# Swapping residues in a nanobody against Immunity protein 35

The target is Immunity protein 35 from Pseudonocardiaceae.

Target sequence, possibly one domain of the protein: MEVTRADAVERARTALQDHYGKDLHDDELGTVVVQEELVEEYPAAWLVPFASEHFIRTGDLNYALVPSVLLVPKDGSPAHYPPSAIPVVEYLENVASGRTQWLG

Starting nanobody (both chains are numbered sequentially, with no antibody scheme): QVQLQESGGGLVQAGGSLRLSCAASGTISDIDLAGWYRQAPGKERELVAGINIYGLTFYADSVKGRFTISRDNAKNTVYLQMNSLKPEDTAVYYCAVLRVIGGDTRDRKVYWGQGTQVTVSS

This is the structural model for those sequences.
């Protein structure tokens, strides 16, 4: 049973609640939203972008989120932030080929 | 400490192209977000384009289809390719980077360059 696009969005939202609380809100950065229209599919995972509502509206770097992407593995493994040390596409290729395991 | 130096500005006729560069010095392997902003005299500074550590890009509506942001991690440089320039693109363009310190998203620093003038004549 492969994780669908809709499943990935919901799993990403749940993972964000672990960081930002049930209301998806940071006292300094504001409300956090999943950017569903920007979700990308890869062989091993969904790439699910998110941002603060304030940053989406204004472009103000002081309201940009870091990290700003979650990976949702298609095999049902936990959603996690990509490692920052390597490009995300390379990480995803390494997992898909069996060269590495999910690091989250 | 990160220092940013913009280059590539100047005077160009409408319809022309310019490529802005923003070279970062110091340790920049963990630049979390980079962006280009512009400010015309008497106007508020506005976001033009941004690129995050994962390569995702975003643009102001006024420049979509004409401007392209990119980064070269090996050179610690962020670029803005500006095509089909219009007189209303005339402004000082600033490079900015966001860096998260110590792994805590709230412990963060924004660095700004000094700006480079772009003037588009009709």

Every structure and binding effect described here is predicted by computation, not measured.

## Round 1: R108T

R108T, in CDR3, reduces predicted binding. The binder's Arg108 hydrogen-bonds to the backbone of target Leu61 and Ala64, whereas the threonine variant has no reliable pose. Threonine is probably too short to reach that loop. The starting design remains the incumbent, the best so far.

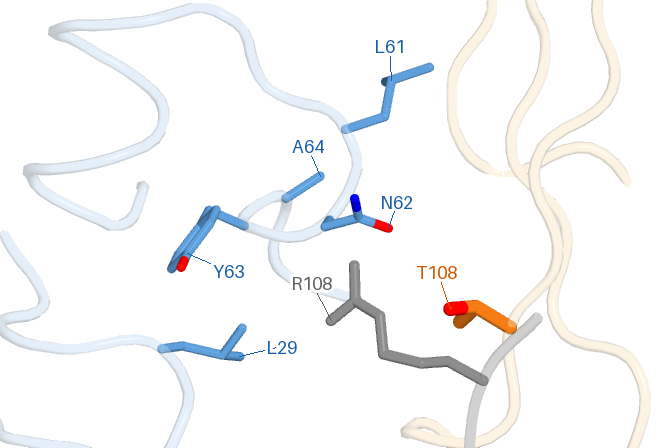
R108T beside target Leu61 and Ala64, with the old side chain gray, the new one orange and target residues blue. Dashes in these pictures mark polar contacts in a single prediction; the text follows the consensus of the predictions, so the two can differ.

## Round 2: N52D and R108M

With N52D in CDR2 and R108M in CDR3, predicted affinity falls. The swaps replace Asn52, which hydrogen-bonds to target Ser68, and the backbone-binding Arg108. Methionine's side chain cannot donate hydrogen bonds, but the pose is uncertain and either swap could be responsible. Neither is kept.

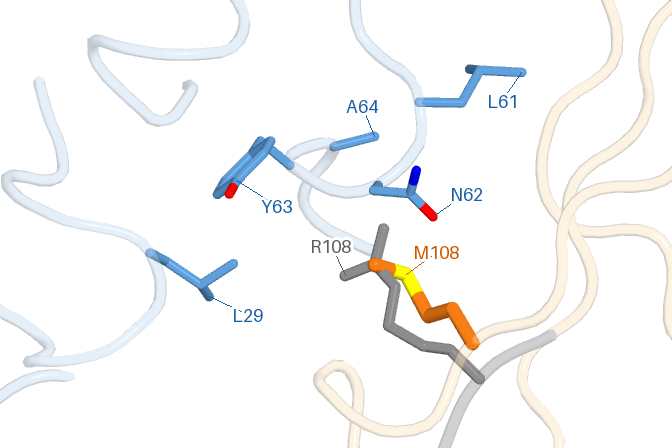
R108M near target Leu61, Asn62 and Ala64.

## Round 3: D32S, Y54V, F58H and T105M

The predicted effect of D32S, Y54V, F58H and T105M is negative. In the incumbent, Asp32 rests on target Val66, which Thr105 grazes. Tyr54 lies against target Val69, Pro82 and Val88, and Phe58 against target Phe55. Lost hydrophobic packing may explain the result, though the variant cannot be placed confidently. The incumbent stays.

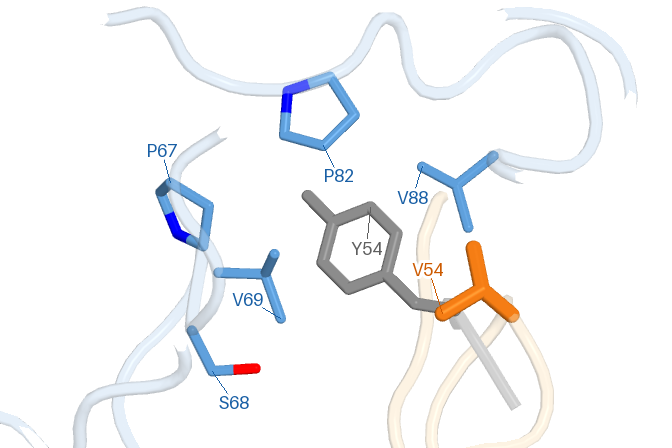
Y54V near target Val69, Pro82 and Val88, with the variant laid onto the earlier design's pose.

## Round 4: I53R and L56V

Predicted binding improves with the CDR2 swaps I53R and L56V. Ile53 only brushes target Ser84, and Arg53 finds no steady partner. Val56 keeps leucine's contact with target Pro49 and adds target Leu38, so its compact, branched shape may suit this nonpolar patch. Neither swap is tested alone, and both enter the new incumbent.

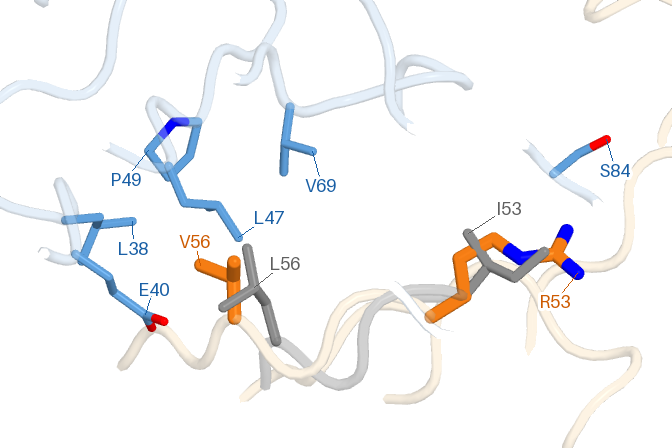
L56V and I53R with target Leu38, Pro49 and Ser84.

## Round 5: V56K, T57I, R106K and R108K

V56K, T57I, R106K and R108K lower predicted affinity sharply, and no dependable pose emerges. In the incumbent, Val56 meets target Leu38 and Pro49, Thr57 skims that same leucine, and Arg106 leans on target Glu28. Arg108 bonds to the backbone of target Leu61, Asn62 and Ala64. Lysine plausibly brings unwelcome charge at 56 and fewer hydrogen-bond donors at 108. All four swaps are dropped.

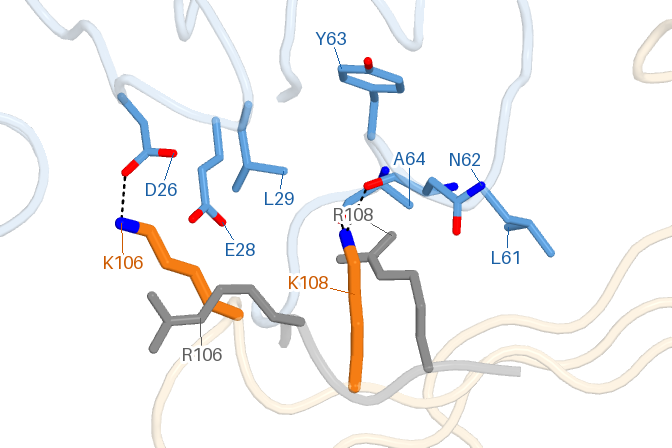
R108K and R106K near target Asp26, Glu28, Leu61 and Ala64.

## Round 6: N52L and R108K

Pairing N52L with R108K reduces predicted binding. Leu52 cannot reproduce asparagine's hydrogen bond and merely grazes target Ser68 and Val69. Lys108 still bonds to the backbone of target Asn62 and Ala64 but misses Leu61, against which the binder's Leu98 now settles. The polar losses seem to outweigh that gain, and the incumbent stands.

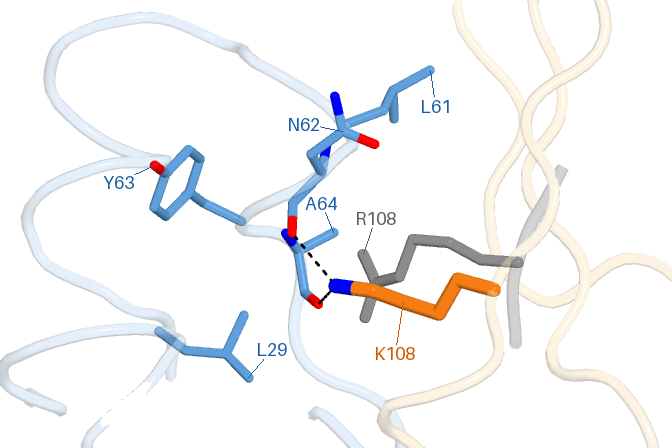
R108K beside target Leu61, Asn62 and Ala64.

## Round 7: L33S, F58I, L98I and T105Q

Together, L33S, F58I, L98I and T105Q have a strongly negative predicted effect. The incumbent's Leu33 and Phe58 share target Phe55, Leu33 also covers target Leu61 with light help from Leu98, and Thr105 sits on target Val66. Smaller or more polar residues probably cover this greasy surface poorly, though the new pose is too uncertain to show it. Nothing carries forward.

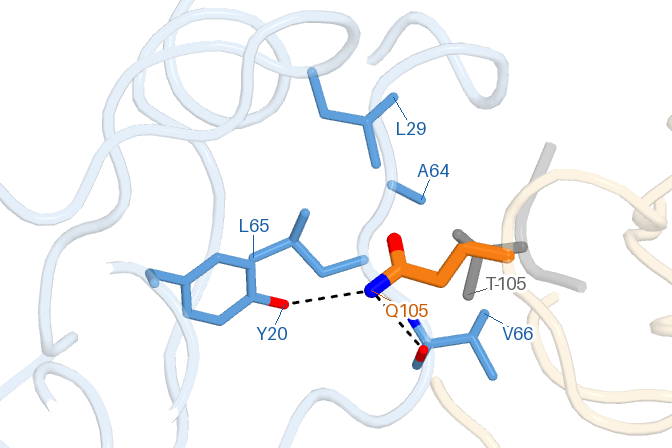
T105Q near target Ala64, Leu65 and Val66.

## Round 8: V56W and T105L

Predicted affinity falls with V56W and T105L. Leu105 preserves threonine's contact with target Val66. Trp56 leaves target Leu38, hydrogen-bonds to target Glu40 and spreads over Leu47, Pro49 and Val69.

Meanwhile, the binder's Tyr54 trades target Val69 and Val88 for Pro67, Pro83 and Ser84, and its Leu33 loses target Phe55. The bulky indole appears to gain contacts at its neighbors' expense. The incumbent is retained.

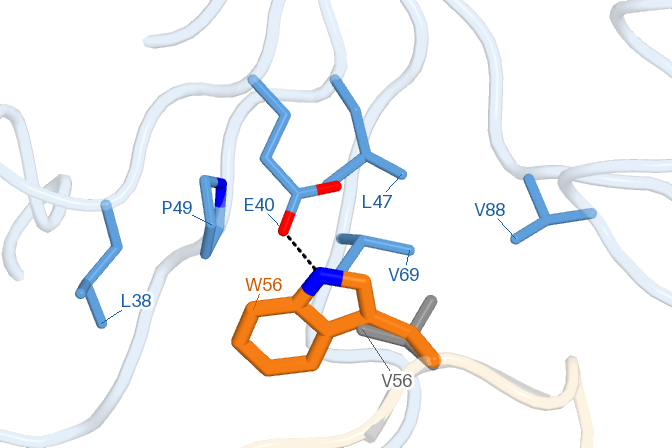
V56W among target Glu40, Leu47, Pro49 and Val69, with the old binder laid onto the new pose.

## Round 9: L33P, F58Q, V97A and L98Q

L33P, F58Q, V97A and L98Q greatly reduce predicted binding. The original residues form a hydrophobic cover over target Phe55 and Leu61, with Val97 and Leu98 touching only lightly. The variant has no trustworthy pose, perhaps because proline distorts CDR1 or the glutamines are too polar for this patch. The set is discarded.

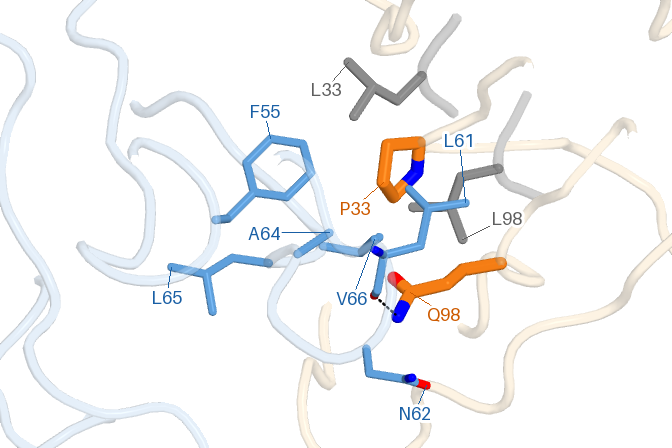
L33P and L98Q with target Phe55, Leu61 and Val66.

## Round 10: N52D, Y54R, R106K and R108A

With N52D, Y54R, R106K and R108A, predicted affinity drops steeply. These positions face, in order, target Ser68, the patch around Val69, Glu28 and the backbone around Asn62. Arginine likely suits tyrosine's nonpolar site poorly, and alanine has no side-chain donor, but an unresolved pose leaves the cause open. The incumbent holds.

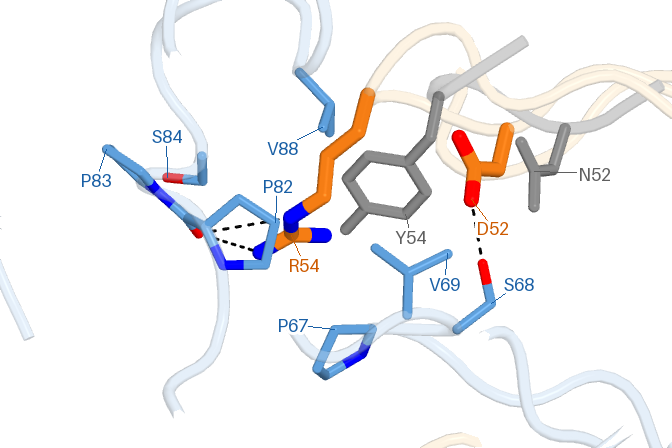
Y54R and N52D near target Ser68, Val69, Pro82 and Val88.

## Round 11: D32E

D32E, in CDR1, greatly improves predicted binding. Glu32 rests on target Val66 as aspartate does, with the same charge and an extra methylene. Elsewhere, the binder's Arg53 gains a hydrogen bond to the backbone of target Ser84, while Arg106 leaves target Glu28 and Arg108 loses its bond to target Asn62.

The longer side chain may let the loops settle differently, although the contacts do not fully explain so large a gain. This variant becomes the incumbent.

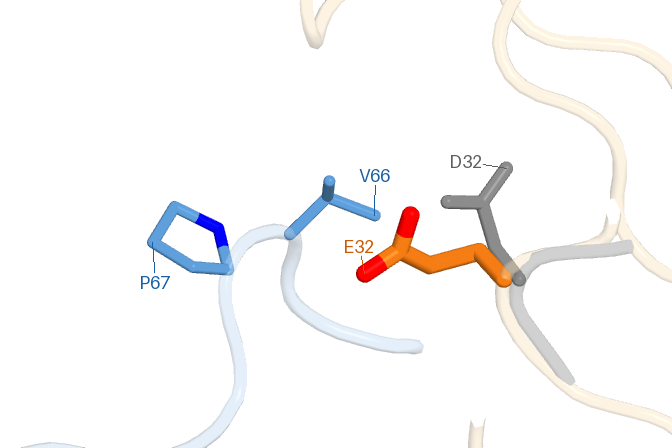
D32E beside target Val66 and Pro67.

## Round 12: R53Y and R108W

The predicted effect of R53Y with R108W is strongly negative. Both arginines bond to target backbone, Arg53 at Ser84 and Arg108 at Leu61 and Ala64. Rigid aromatic rings probably cannot copy their flexible reach, and the variant finds no convincing pose. Both arginines stay.

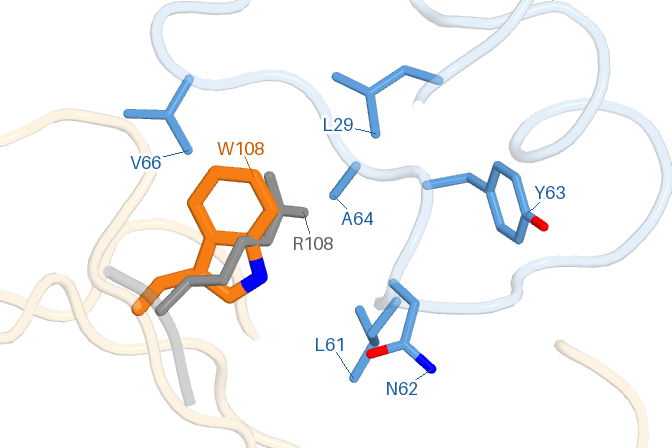
R108W near target Leu61, Asn62 and Ala64.

## Round 13: A34T, T57R, G102S and T105P

Predicted affinity rises with A34T, T57R, G102S and T105P. Positions 34 in CDR1 and 102 in CDR3 have no lasting target contact before or after. Arg57 skims target Leu38 as threonine does, and Pro105 touches target Val66 more lightly than Thr105.

These contacts do not account for the gain. Proline might stiffen CDR3, but no swap can be singled out. All four pass into the new incumbent.

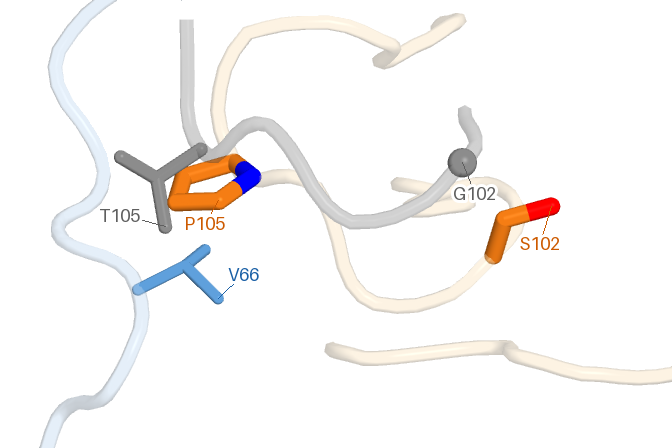
T105P and G102S with target Val66.

## Round 14: R108Y

R108Y reduces predicted binding. Tyr108 lies against target Asn62 and hydrogen-bonds to it, giving up arginine's bonds to the backbone of target Leu61 and Ala64. The binder's Tyr37 gains packing on target Leu61 as Leu98 loses it. The new arrangement seems a poorer grip on this loop, and Arg108 is kept.

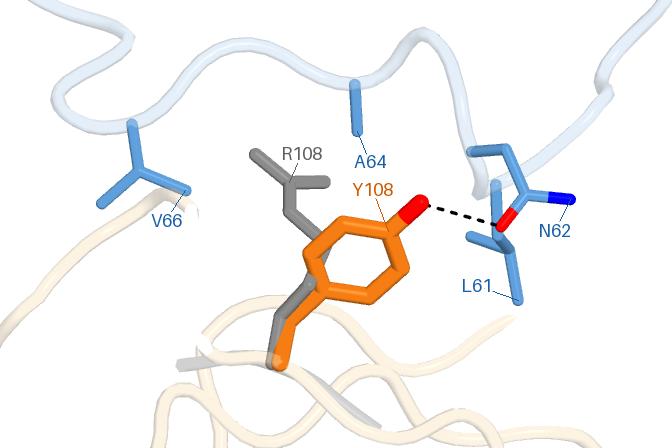
R108Y beside target Leu61, Asn62 and Ala64.

## Round 15: E32L, L33Y, F58L and R108K

E32L, L33Y, F58L and R108K bring a large fall in predicted affinity. Leu32 and Tyr33 keep their predecessors' partners, but Leu58 scarcely reaches target Phe55. Lys108 bonds to the backbone of target Asn62 and Ala64, and both it and Leu98 lose target Leu61. Weaker aromatic packing, the shifted bonds or the lost charge at 32 could each contribute. The incumbent stays.

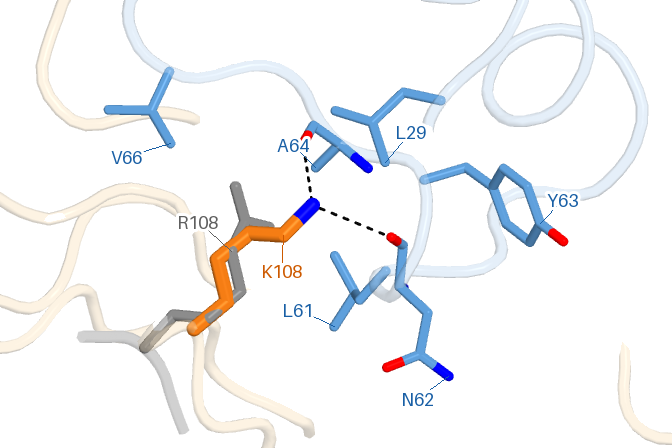
R108K with target Leu61, Asn62, Ala64 and Val66.

## Round 16: L33I

Predicted binding is essentially unchanged by L33I in CDR1. Ile33 holds target Leu61 but lets go of target Phe55, while the framework's Tyr37 gains packing on that same leucine. The loss and gain may offset each other. The incumbent keeps Leu33.

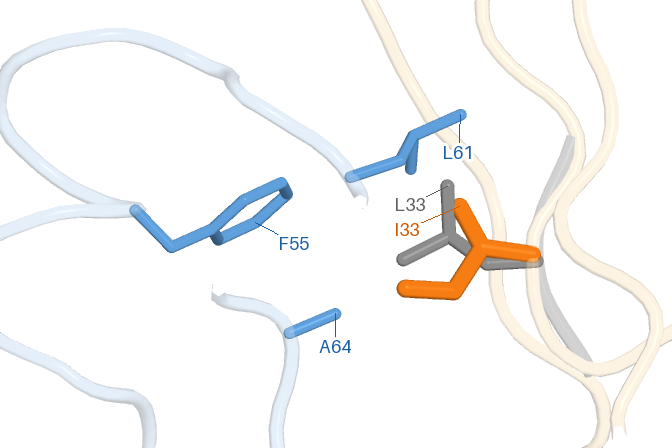
L33I beside target Phe55, Leu61 and Ala64.

## Round 17: G55N

G55N, in CDR2, has a roughly neutral predicted effect. The binder's Gly55 grazes target Glu40, and asparagine adds only a faint touch on target Val89. There seems to be room for a side chain here, but little for this one to engage. The swap is not adopted.

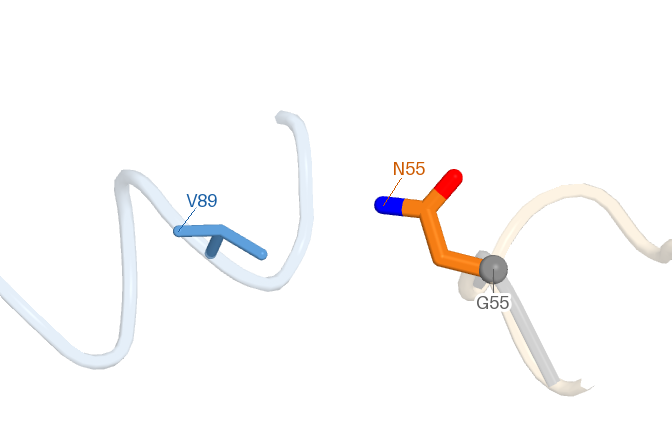
G55N near target Val89.

## Round 18: L33I and R108T

Combining L33I and R108T leaves predicted affinity about level. Ile33 again loses target Phe55 as Tyr37 picks up target Leu61. Thr108 gives up the backbone bonds and just brushes target Val66, but the binder's Arg106 forms salt bridges with target Asp26 and Glu28.

Those bridges may compensate, which would explain why a swap that is costly in round 1 is tolerated in this altered sequence. The incumbent is not replaced.

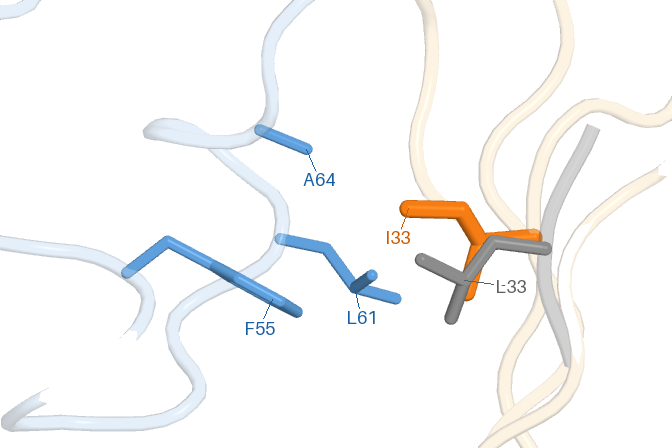
L33I with target Phe55, Leu61 and Ala64.

## Round 19: F58Y and V100G

Predicted binding is much reduced by F58Y and V100G. Tyr58 leaves target Phe55 to hydrogen-bond with target Gln35 and lean on Leu38, while Gly100 retains little of valine's contact with target Val66. The binder's Leu98 and Arg108 both lose their hold on target Leu61.

New packing by Tyr37, Pro105 and Arg108, on target Leu61, His19 and Leu29 respectively, apparently cannot make up the difference. Neither swap is kept.

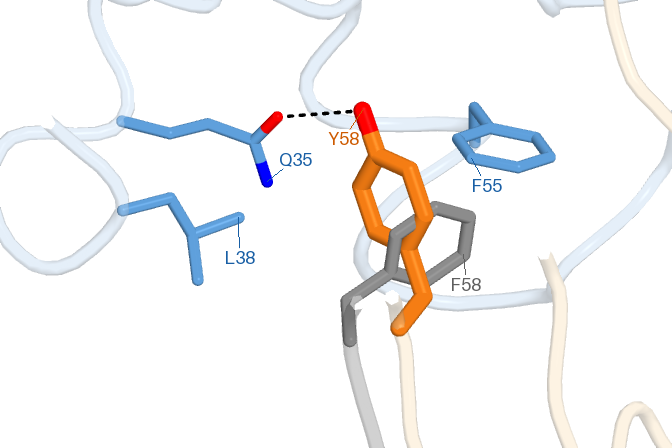
F58Y among target Gln35, Leu38 and Phe55.

## The final design

The best design overall is the incumbent from round 13. It carries D32E, A34T, I53R, L56V, T57R, G102S and T105P, has a confidently modelled interface, and is predicted to bind far better than the start.

Final sequence: QVQLQESGGGLVQAGGSLRLSCAASGTISDIELTGWYRQAPGKERELVAGINRYGVRFYADSVKGRFTISRDNAKNTVYLQMNSLKPEDTAVYYCAVLRVISGDPRDRKVYWGQGTQVTVSS

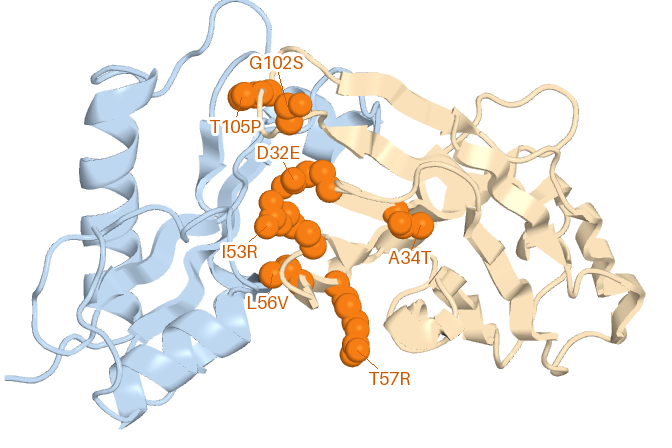
The whole final complex, with the target pale blue, the binder pale orange and side chains that differ from the start as orange spheres.

## What this target wants from a binder

The predictions favor well-fitted hydrophobic cover. Binder Leu33 and Phe58 meet target Phe55, while Leu33, Leu98 and Val110 surround target Leu61, and Val100 covers target Val66. Isoleucine is tolerated at 33. In CDR2, they favor aromatic Tyr54 against target Val69, Pro82 and Val88, and compact Val56 against target Leu38 and Pro49.

They also favor hydrogen bonds to the target's loops, from binder Tyr37 to Gly59, Asn52 to Ser68, Arg53 to Ser84, and Arg108 to Leu61 and Ala64. Glutamate rather than aspartate at binder position 32, beside target Val66, gives the clearest gain from a single swap.

The predictions argue against bulk or charge at 56, against shrinking the hydrophobic residues at 33, 54, 58 and 100 or making them more polar, and against replacing Asn52, though this evidence comes from combined swaps. Replacing Arg108 is also best avoided, since the only variant that does so without a predicted loss gains salt bridges elsewhere.